The target was a late competence development ComFB family protein from an unclassified Synechococcales: MAKRAWINVMELLVAEEIERQLGQLAARKASFFKPEEVMTYALNRLAPLYASSARGLEMQESRARQEFAEPVRVAVRQGIAAVERDPLRHSTPIEIPEDENAQRALRVLQSILQNPSLDWDNLPTAVETALNDASQGKVSWRPRSLGRPGGDFDLSTGRRIRSRS

The starting binder was a nanobody, numbered here sequentially along its chain: QVQLVESGGGLVQPGGSLRLSCAASRSIGGKYRLGWYRQAPGKERESVASHISDDLLLYADSVKGRFTISRDNAKNTVYLQMNSLKPEDTAVYYCTTRFRFSRDESWGQGTQVTVSS

Predicted complex (target, then binder):
Amino acid sequence: MAKRAWINVMELLVAEEIERQLGQLAARKASFFKPEEVMTYALNRLAPLYASSARGLEMQESRARQEFAEPVRVAVRQGIAAVERDPLRHSTPIEIPEDENAQRALRVLQSILQNPSLDWDNLPTAVETALNDASQGKVSWRPRSLGRPGGDFDLSTGRRIRSRS
Amino acid sequence: QVQLVESGGGLVQPGGSLRLSCAASRSIGGKYRLGWYRQAPGKERESVASHISDDLLLYADSVKGRFTISRDNAKNTVYLQMNSLKPEDTAVYYCTTRFRFSRDESWGQGTQVTVSS
């Protein structure tokens, strides 16, 4: 449920310019670039222009295109060159942040249900399945935080139920 | 170059709801920015809602919390859900799209929304 209520309009101009400049490269060469690395390089060299409403976006974007087109073009070109010069750099992608409390709850639910692929989209179905299995004696569960020996046991097959991690 | 046709306008009482639809003549994928504008009689056209991405939606202050823009890529359709309508929402509503790298916006012909007792 993470929604942004504002934007730096330079993100829009830079994104468009990255697509334009990478589009001038041969497709094979262009595919070696991670747009987010060029984006962060360029944005760090540009003054931000923020908007939080539809009218503000219209006004600030028009201003940015009128006043900052050349700085954007230059910053993007420099970002492409910088990324190209550093082929051995290591980067860990930044995950798009979600509500931290929601993320913790989801991880706990993944552990409780022994379902590491659990996400918000499949949560209702996974809970229904777990409840049905428990009511039929197919599984048991326990709080994850206590490190209990043993595990879930599938009474219908006589086998221990395993979760994938 | 994208042809846009709005529908769903009409007469509604204050406090009512309407859902405007905007059918696009071709796929409007994630590289399209989408918008709704409106123009009331005697007033300048104003931006009502902007869909930059699924995670970034901006609204006019006068409609925040009441209007929601959305997109259905499978149907190539843009929506504007308008709730808690007020007489001042009376206007012709226009759908717009713009593709990345293009400065040209495509506009529909508009649909009339009238909020009146």

The site combined two parts of the target: a loop region around R4, I7 and S52, and a helical surface bearing the acidic E16, E19 and E61. The binder's CDR2 lay along the loops and neighbouring A54, while CDR1 and CDR3 faced the acidic residues. All structures and binding outcomes here were computed, not measured.

## Design 1: L56->V

The binder's L56, in CDR2, rested against target R4 and I7. With L56->V, the predicted association improved greatly, and this became the working design.

Valine kept both contacts. Binder L57 gained a main-chain hydrogen bond with R4, and binder L58 shifted from target L57 toward I7 and A51. The shorter, β-branched side chain may have favored an extended backbone suited to pairing with the target.

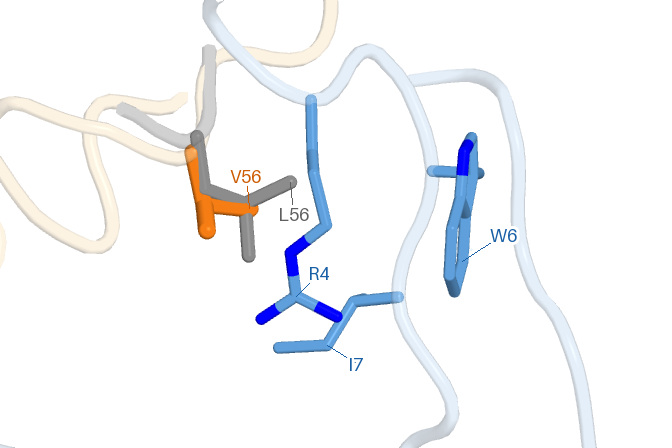
L56->V near target R4, W6 and I7, with the old side chain gray, the new one orange and target residues blue. The close-ups each come from a single predicted structure, whose polar contacts are dashed; the description keeps to bonds found in a majority of the models.

## Design 2: F101->A

In CDR3, F101 lay against target A15, E16 and E19. Per the model, F101->A probably left recognition intact, and the working design was unchanged.

Alanine only grazed E16. The ring apparently contributed little on this largely acidic surface.

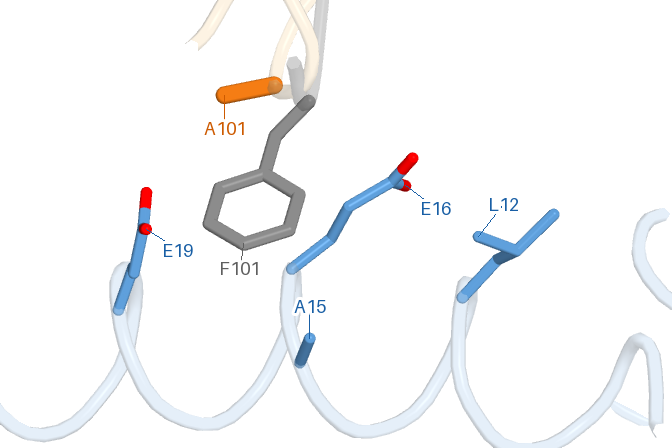
F101->A beside target L12, A15, E16 and E19.

## Design 3: D54->R + D55->Q + L57->D + L58->M

In CDR2, the backbones of D54, D55 and L57 bonded to target K3 or R4, and L58 touched target I7, A51, S52 and S53. Once all four were replaced, predicted affinity fell sharply.

R54 formed a salt bridge with target D121, D57 formed one with K3, and M58 spread across more of the target. These added contacts did not explain the loss, and no single mutation could yet be blamed.

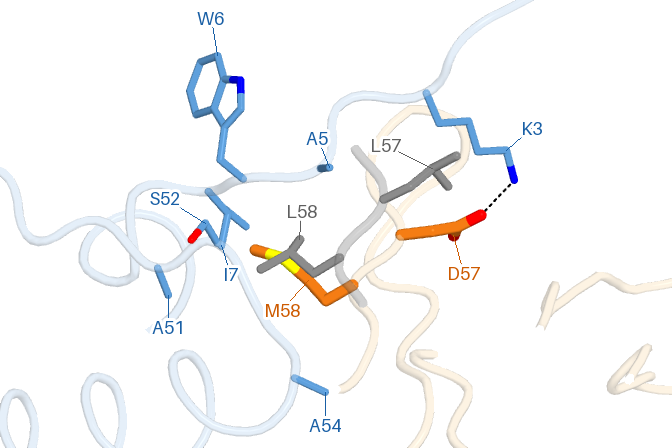
L58->M and L57->D amid target K3, A5, W6, I7, A51, S52 and A54.

## Design 4: L58->Q

Binder L58 sat among target I7, A51, S52 and S53. Where L58->Q was made, modelled affinity dropped steeply.

No reliable binding arrangement emerged. A polar amide was probably ill suited to burial beside isoleucine and alanine.

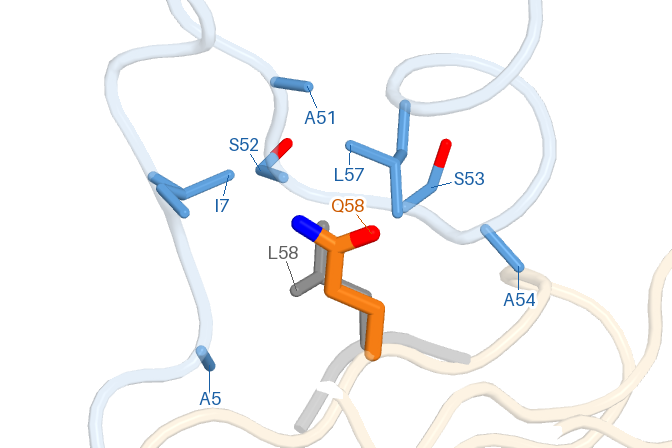
L58->Q overlaid on the earlier pose, near target A5, I7, A51, S52, S53, A54 and L57.

## Design 5: K31->G + Y59->L + R100->A + R103->F

The backbones of K31 in CDR1 and Y59 in CDR2 bonded to target D119 and A54, respectively. In CDR3, R100 brushed target E19, and R103 lay near the like-charged R65. A binder taking on these mutations was predicted to engage far more weakly.

It could not be placed with confidence. Removing three positive charges near an acidic surface may have hurt, but the individual effects were inseparable.

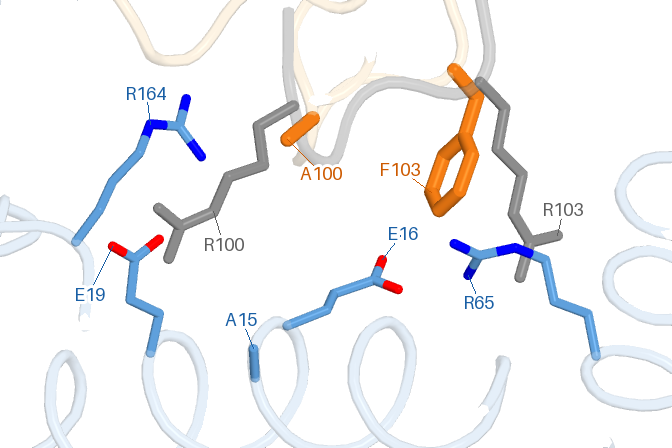
R103->F and R100->A overlaid on the earlier pose, near target A15, E16, E19, R65 and R164.

## Design 6: D54->L

The binder's D54 made a backbone hydrogen bond to target K3. According to the model, D54->L probably impaired recognition.

That bond survived, and binder D55 gained a salt bridge with R4, but L58 lost contact with target I7 and A51. Leucine may have suited the charged surroundings less well or disturbed the seating of CDR2.

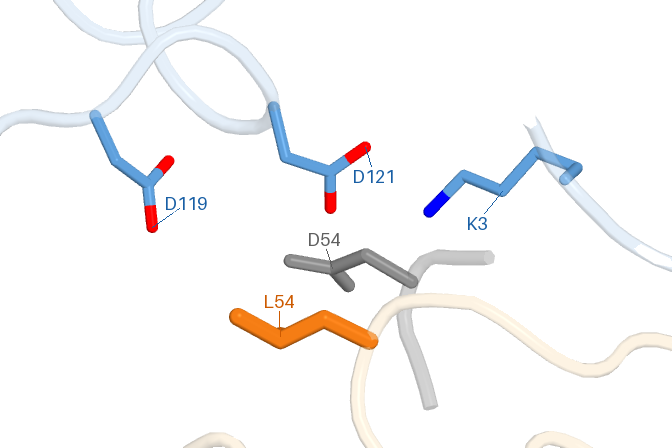
D54->L near target K3, D119 and D121, with the old binder overlaid on the new pose.

## Design 7: R100->Y

R100 in CDR3 made only glancing contact with target E19. With R100->Y, the computed association deteriorated.

Tyrosine reached target L12, while binder L58 moved off I7 and A51 toward target A5, W6 and L57. In this setting, the new hydrophobic contact perhaps did not repay the lost charge or the shift in pose.

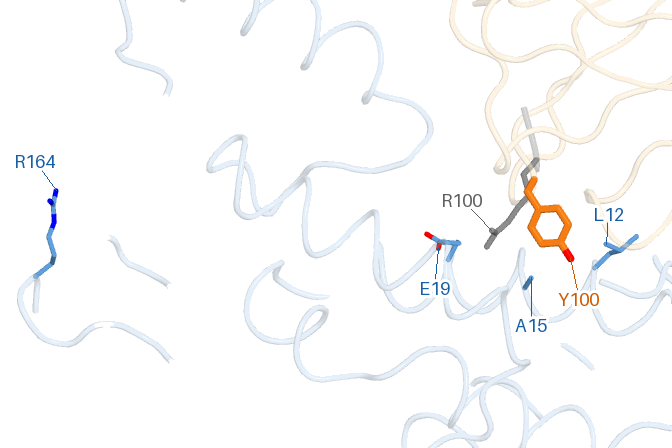
R100->Y beside target L12, A15, E19 and R164.

## Design 8: L58->M

Binder L58 contacted target I7 and the A51–S53 stretch. Where L58->M was made alone, predicted affinity plunged.

Methionine kept those contacts and added target A5, W6 and L57, while binder F101 lost A15. Hydrophobicity was apparently insufficient, and leucine's compact, branched shape may have mattered. This mutation could therefore have accounted for the loss in design 3.

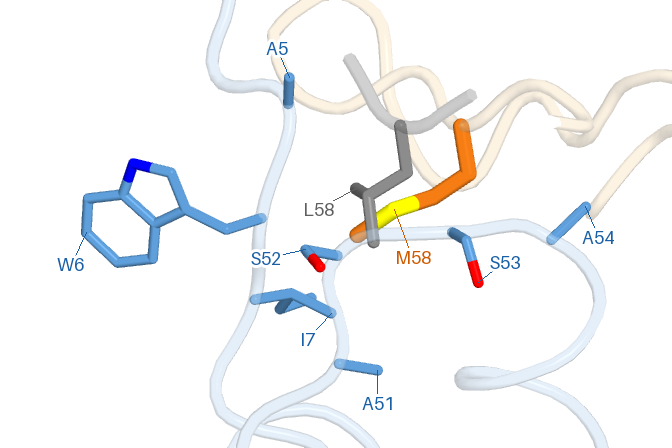
L58->M among target A5, W6, I7, A51, S52, S53 and A54.

## Design 9: G29->L + K31->Y + V56->T + R100->S

In CDR1, G29 skimmed target D119 and N122, and K31 bonded to D119 through its backbone. V56 rested on target R4 and I7, and R100 grazed E19. With these replacements, the binder was expected to engage much more poorly.

No dependable pose was found. Lost positive charge, a stiffer CDR1 or a hydroxyl beside I7 could each have contributed.

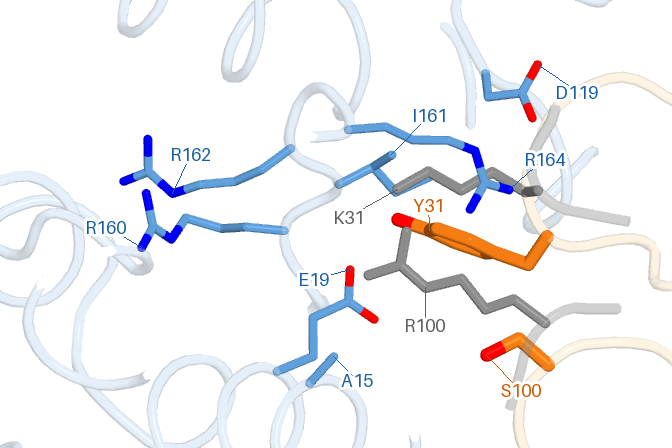
K31->Y and R100->S overlaid on the earlier pose, near target A15, E19, D119, R160, I161, R162 and R164.

## Design 10: G30->D

G30 in CDR1 lightly touched target D119 and D121. Per the model, G30->D probably preserved recognition, and it was not carried forward.

Aspartate made no consistent contact, suggesting that this peripheral position could keep a negative charge clear of the target's acids.

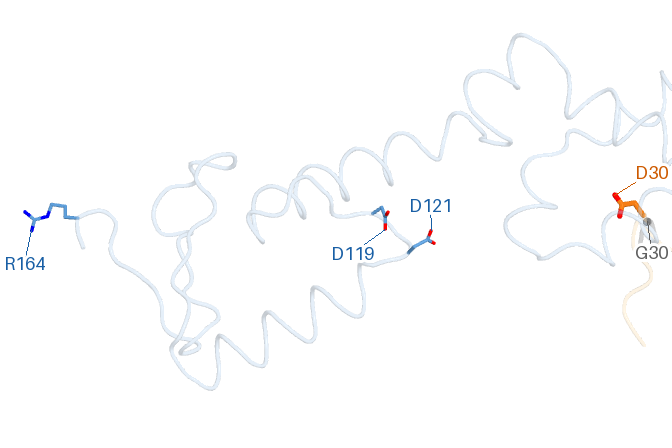
G30->D near target D119, D121 and R164.

## Design 11: S50->V + R100->Y + F101->A + E105->R

S50 in CDR2 brushed target A54 and L57. In CDR3, R100 grazed target E19, F101 covered A15, E16 and E19, and E105 had no lasting contact. With these mutations, the predicted association improved, and all four entered the working design.

V50 settled against target A54 and L57, and R105 just reached E58. Y100 now covered L12, A15, E16 and E19, while A101 touched L12 and L13 and bonded through its backbone to R65.

Alone, R100->Y had been unfavorable and F101->A neutral. Removing one ring may have made room for the other, although V50 or R105 could also have supplied the gain.

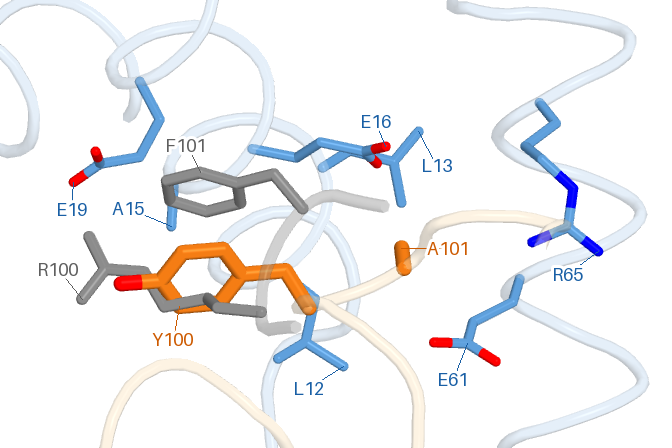
F101->A and R100->Y near target L12, L13, A15, E16, E19, E61 and R65, with the old binder overlaid on the new pose.

## Design 12: L57->I

Binder L57 in CDR2 shared a main-chain hydrogen bond with target R4. Where L57->I was made, modelled affinity was preserved, and the working design kept leucine.

Isoleucine touched target A2, while the R4 bond and the hydrogen bonds from binder D54 and K64 disappeared. The contacts did not explain why these losses were tolerated.

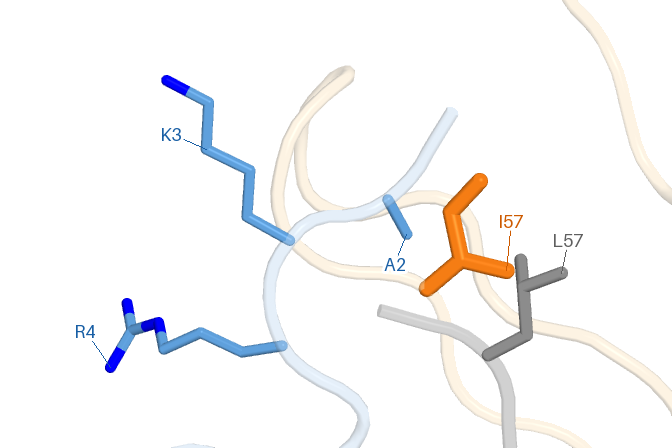
L57->I beside target A2, K3 and R4.

## Design 13: D55->G + Y59->R + S102->T + R105->H

The backbones of D55 and Y59 in CDR2 and S102 in CDR3 bonded to target R4, A54 and E16, respectively, while R105 skimmed E58. On taking these mutations, the binder was predicted to engage far less well.

Its placement became uncertain. Changing three backbone-bonded positions may have unsettled both loops, though none was tested separately.

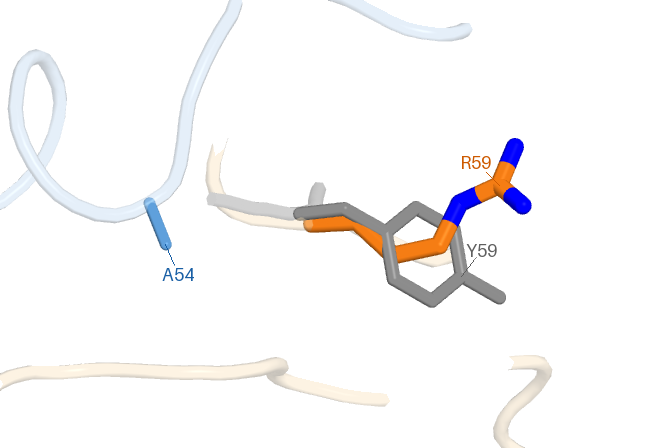
Y59->R overlaid on the earlier pose, beside target A54.

## Design 14: A101->I

A101 in CDR3 nestled against target L12 and L13 and made a backbone bond to R65. In the model, A101->I probably weakened recognition.

Isoleucine contacted L13, E16 and E61, but the R65 bond vanished, and binder I52 and Y100 both lost target L12. Phenylalanine had been tolerated here earlier, so bulk perhaps became costly only in the rearranged loop containing Y100.

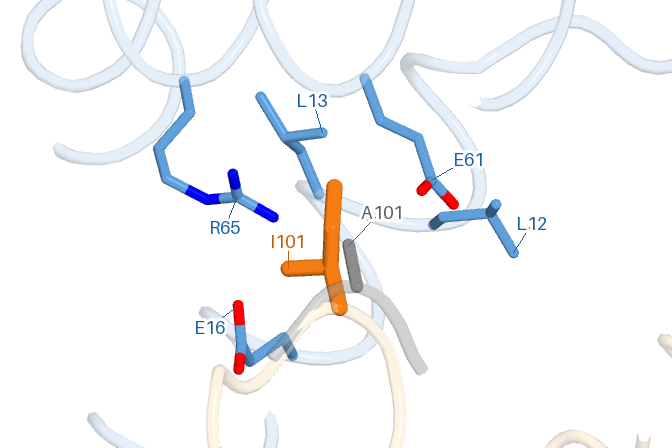
A101->I among target L12, L13, E16, E61 and R65.

## Design 15: L58->F

Binder L58 now lay against target A5, W6, S52, S53 and L57. With L58->F, the computed association deteriorated severely.

The ring reached target I7 and A54, but binder S47 lost A54, and V50 lost both A54 and target L57. Its bulk may have pushed these neighbours away, again suggesting a pocket selective for leucine's shape.

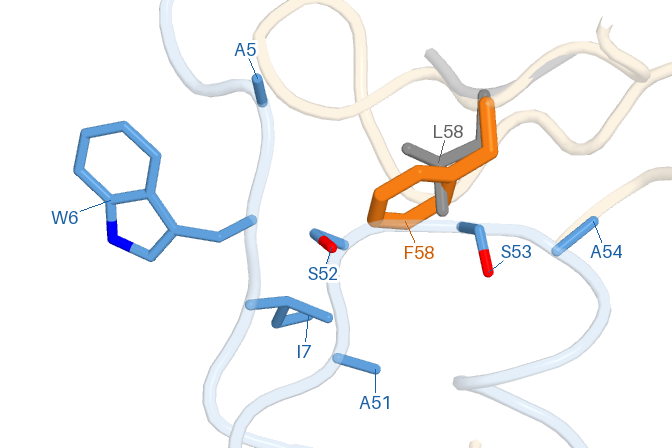
L58->F near target A5, W6, I7, A51, S52, S53 and A54, with the old binder overlaid on the new pose.

## What the target favored

Design 11 was the best overall, with a confidently modelled interface and much stronger predicted binding than the start. It carried S50->V + L56->V + R100->Y + F101->A + E105->R: QVQLVESGGGLVQPGGSLRLSCAASRSIGGKYRLGWYRQAPGKERESVAVHISDDVLLYADSVKGRFTISRDNAKNTVYLQMNSLKPEDTAVYYCTTRFYASRDRSWGQGTQVTVSS

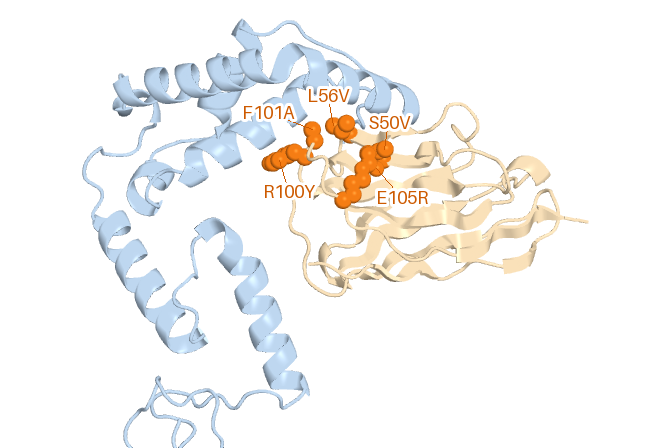
The final complex, with the target pale blue, the binder pale orange and side chains differing from the start as orange spheres.

The predictions favored a CDR2 whose backbone bonded to target K3, R4 and A54, with compact hydrophobic side chains alongside. Valine was preferred over leucine at binder position 56, against R4 and I7. Position 58 favored leucine over glutamine, methionine and phenylalanine, and position 54 favored aspartate over leucine.

On the helices, the favored combination placed binder V50 against target A54 and L57, aromatic Y100 across L12 to E19, and small A101 beside L12 and L13, with R105 at the edge. Binder K31, R33 and R98 supplied salt bridges to target E19 and E61, though their individual worth was not isolated.

The predictions argued against replacing binder L58, introducing Y100 alone, putting isoleucine at 101 beside Y100, or removing several positive charges together. Extra contacts alone were no guide to stronger predicted binding.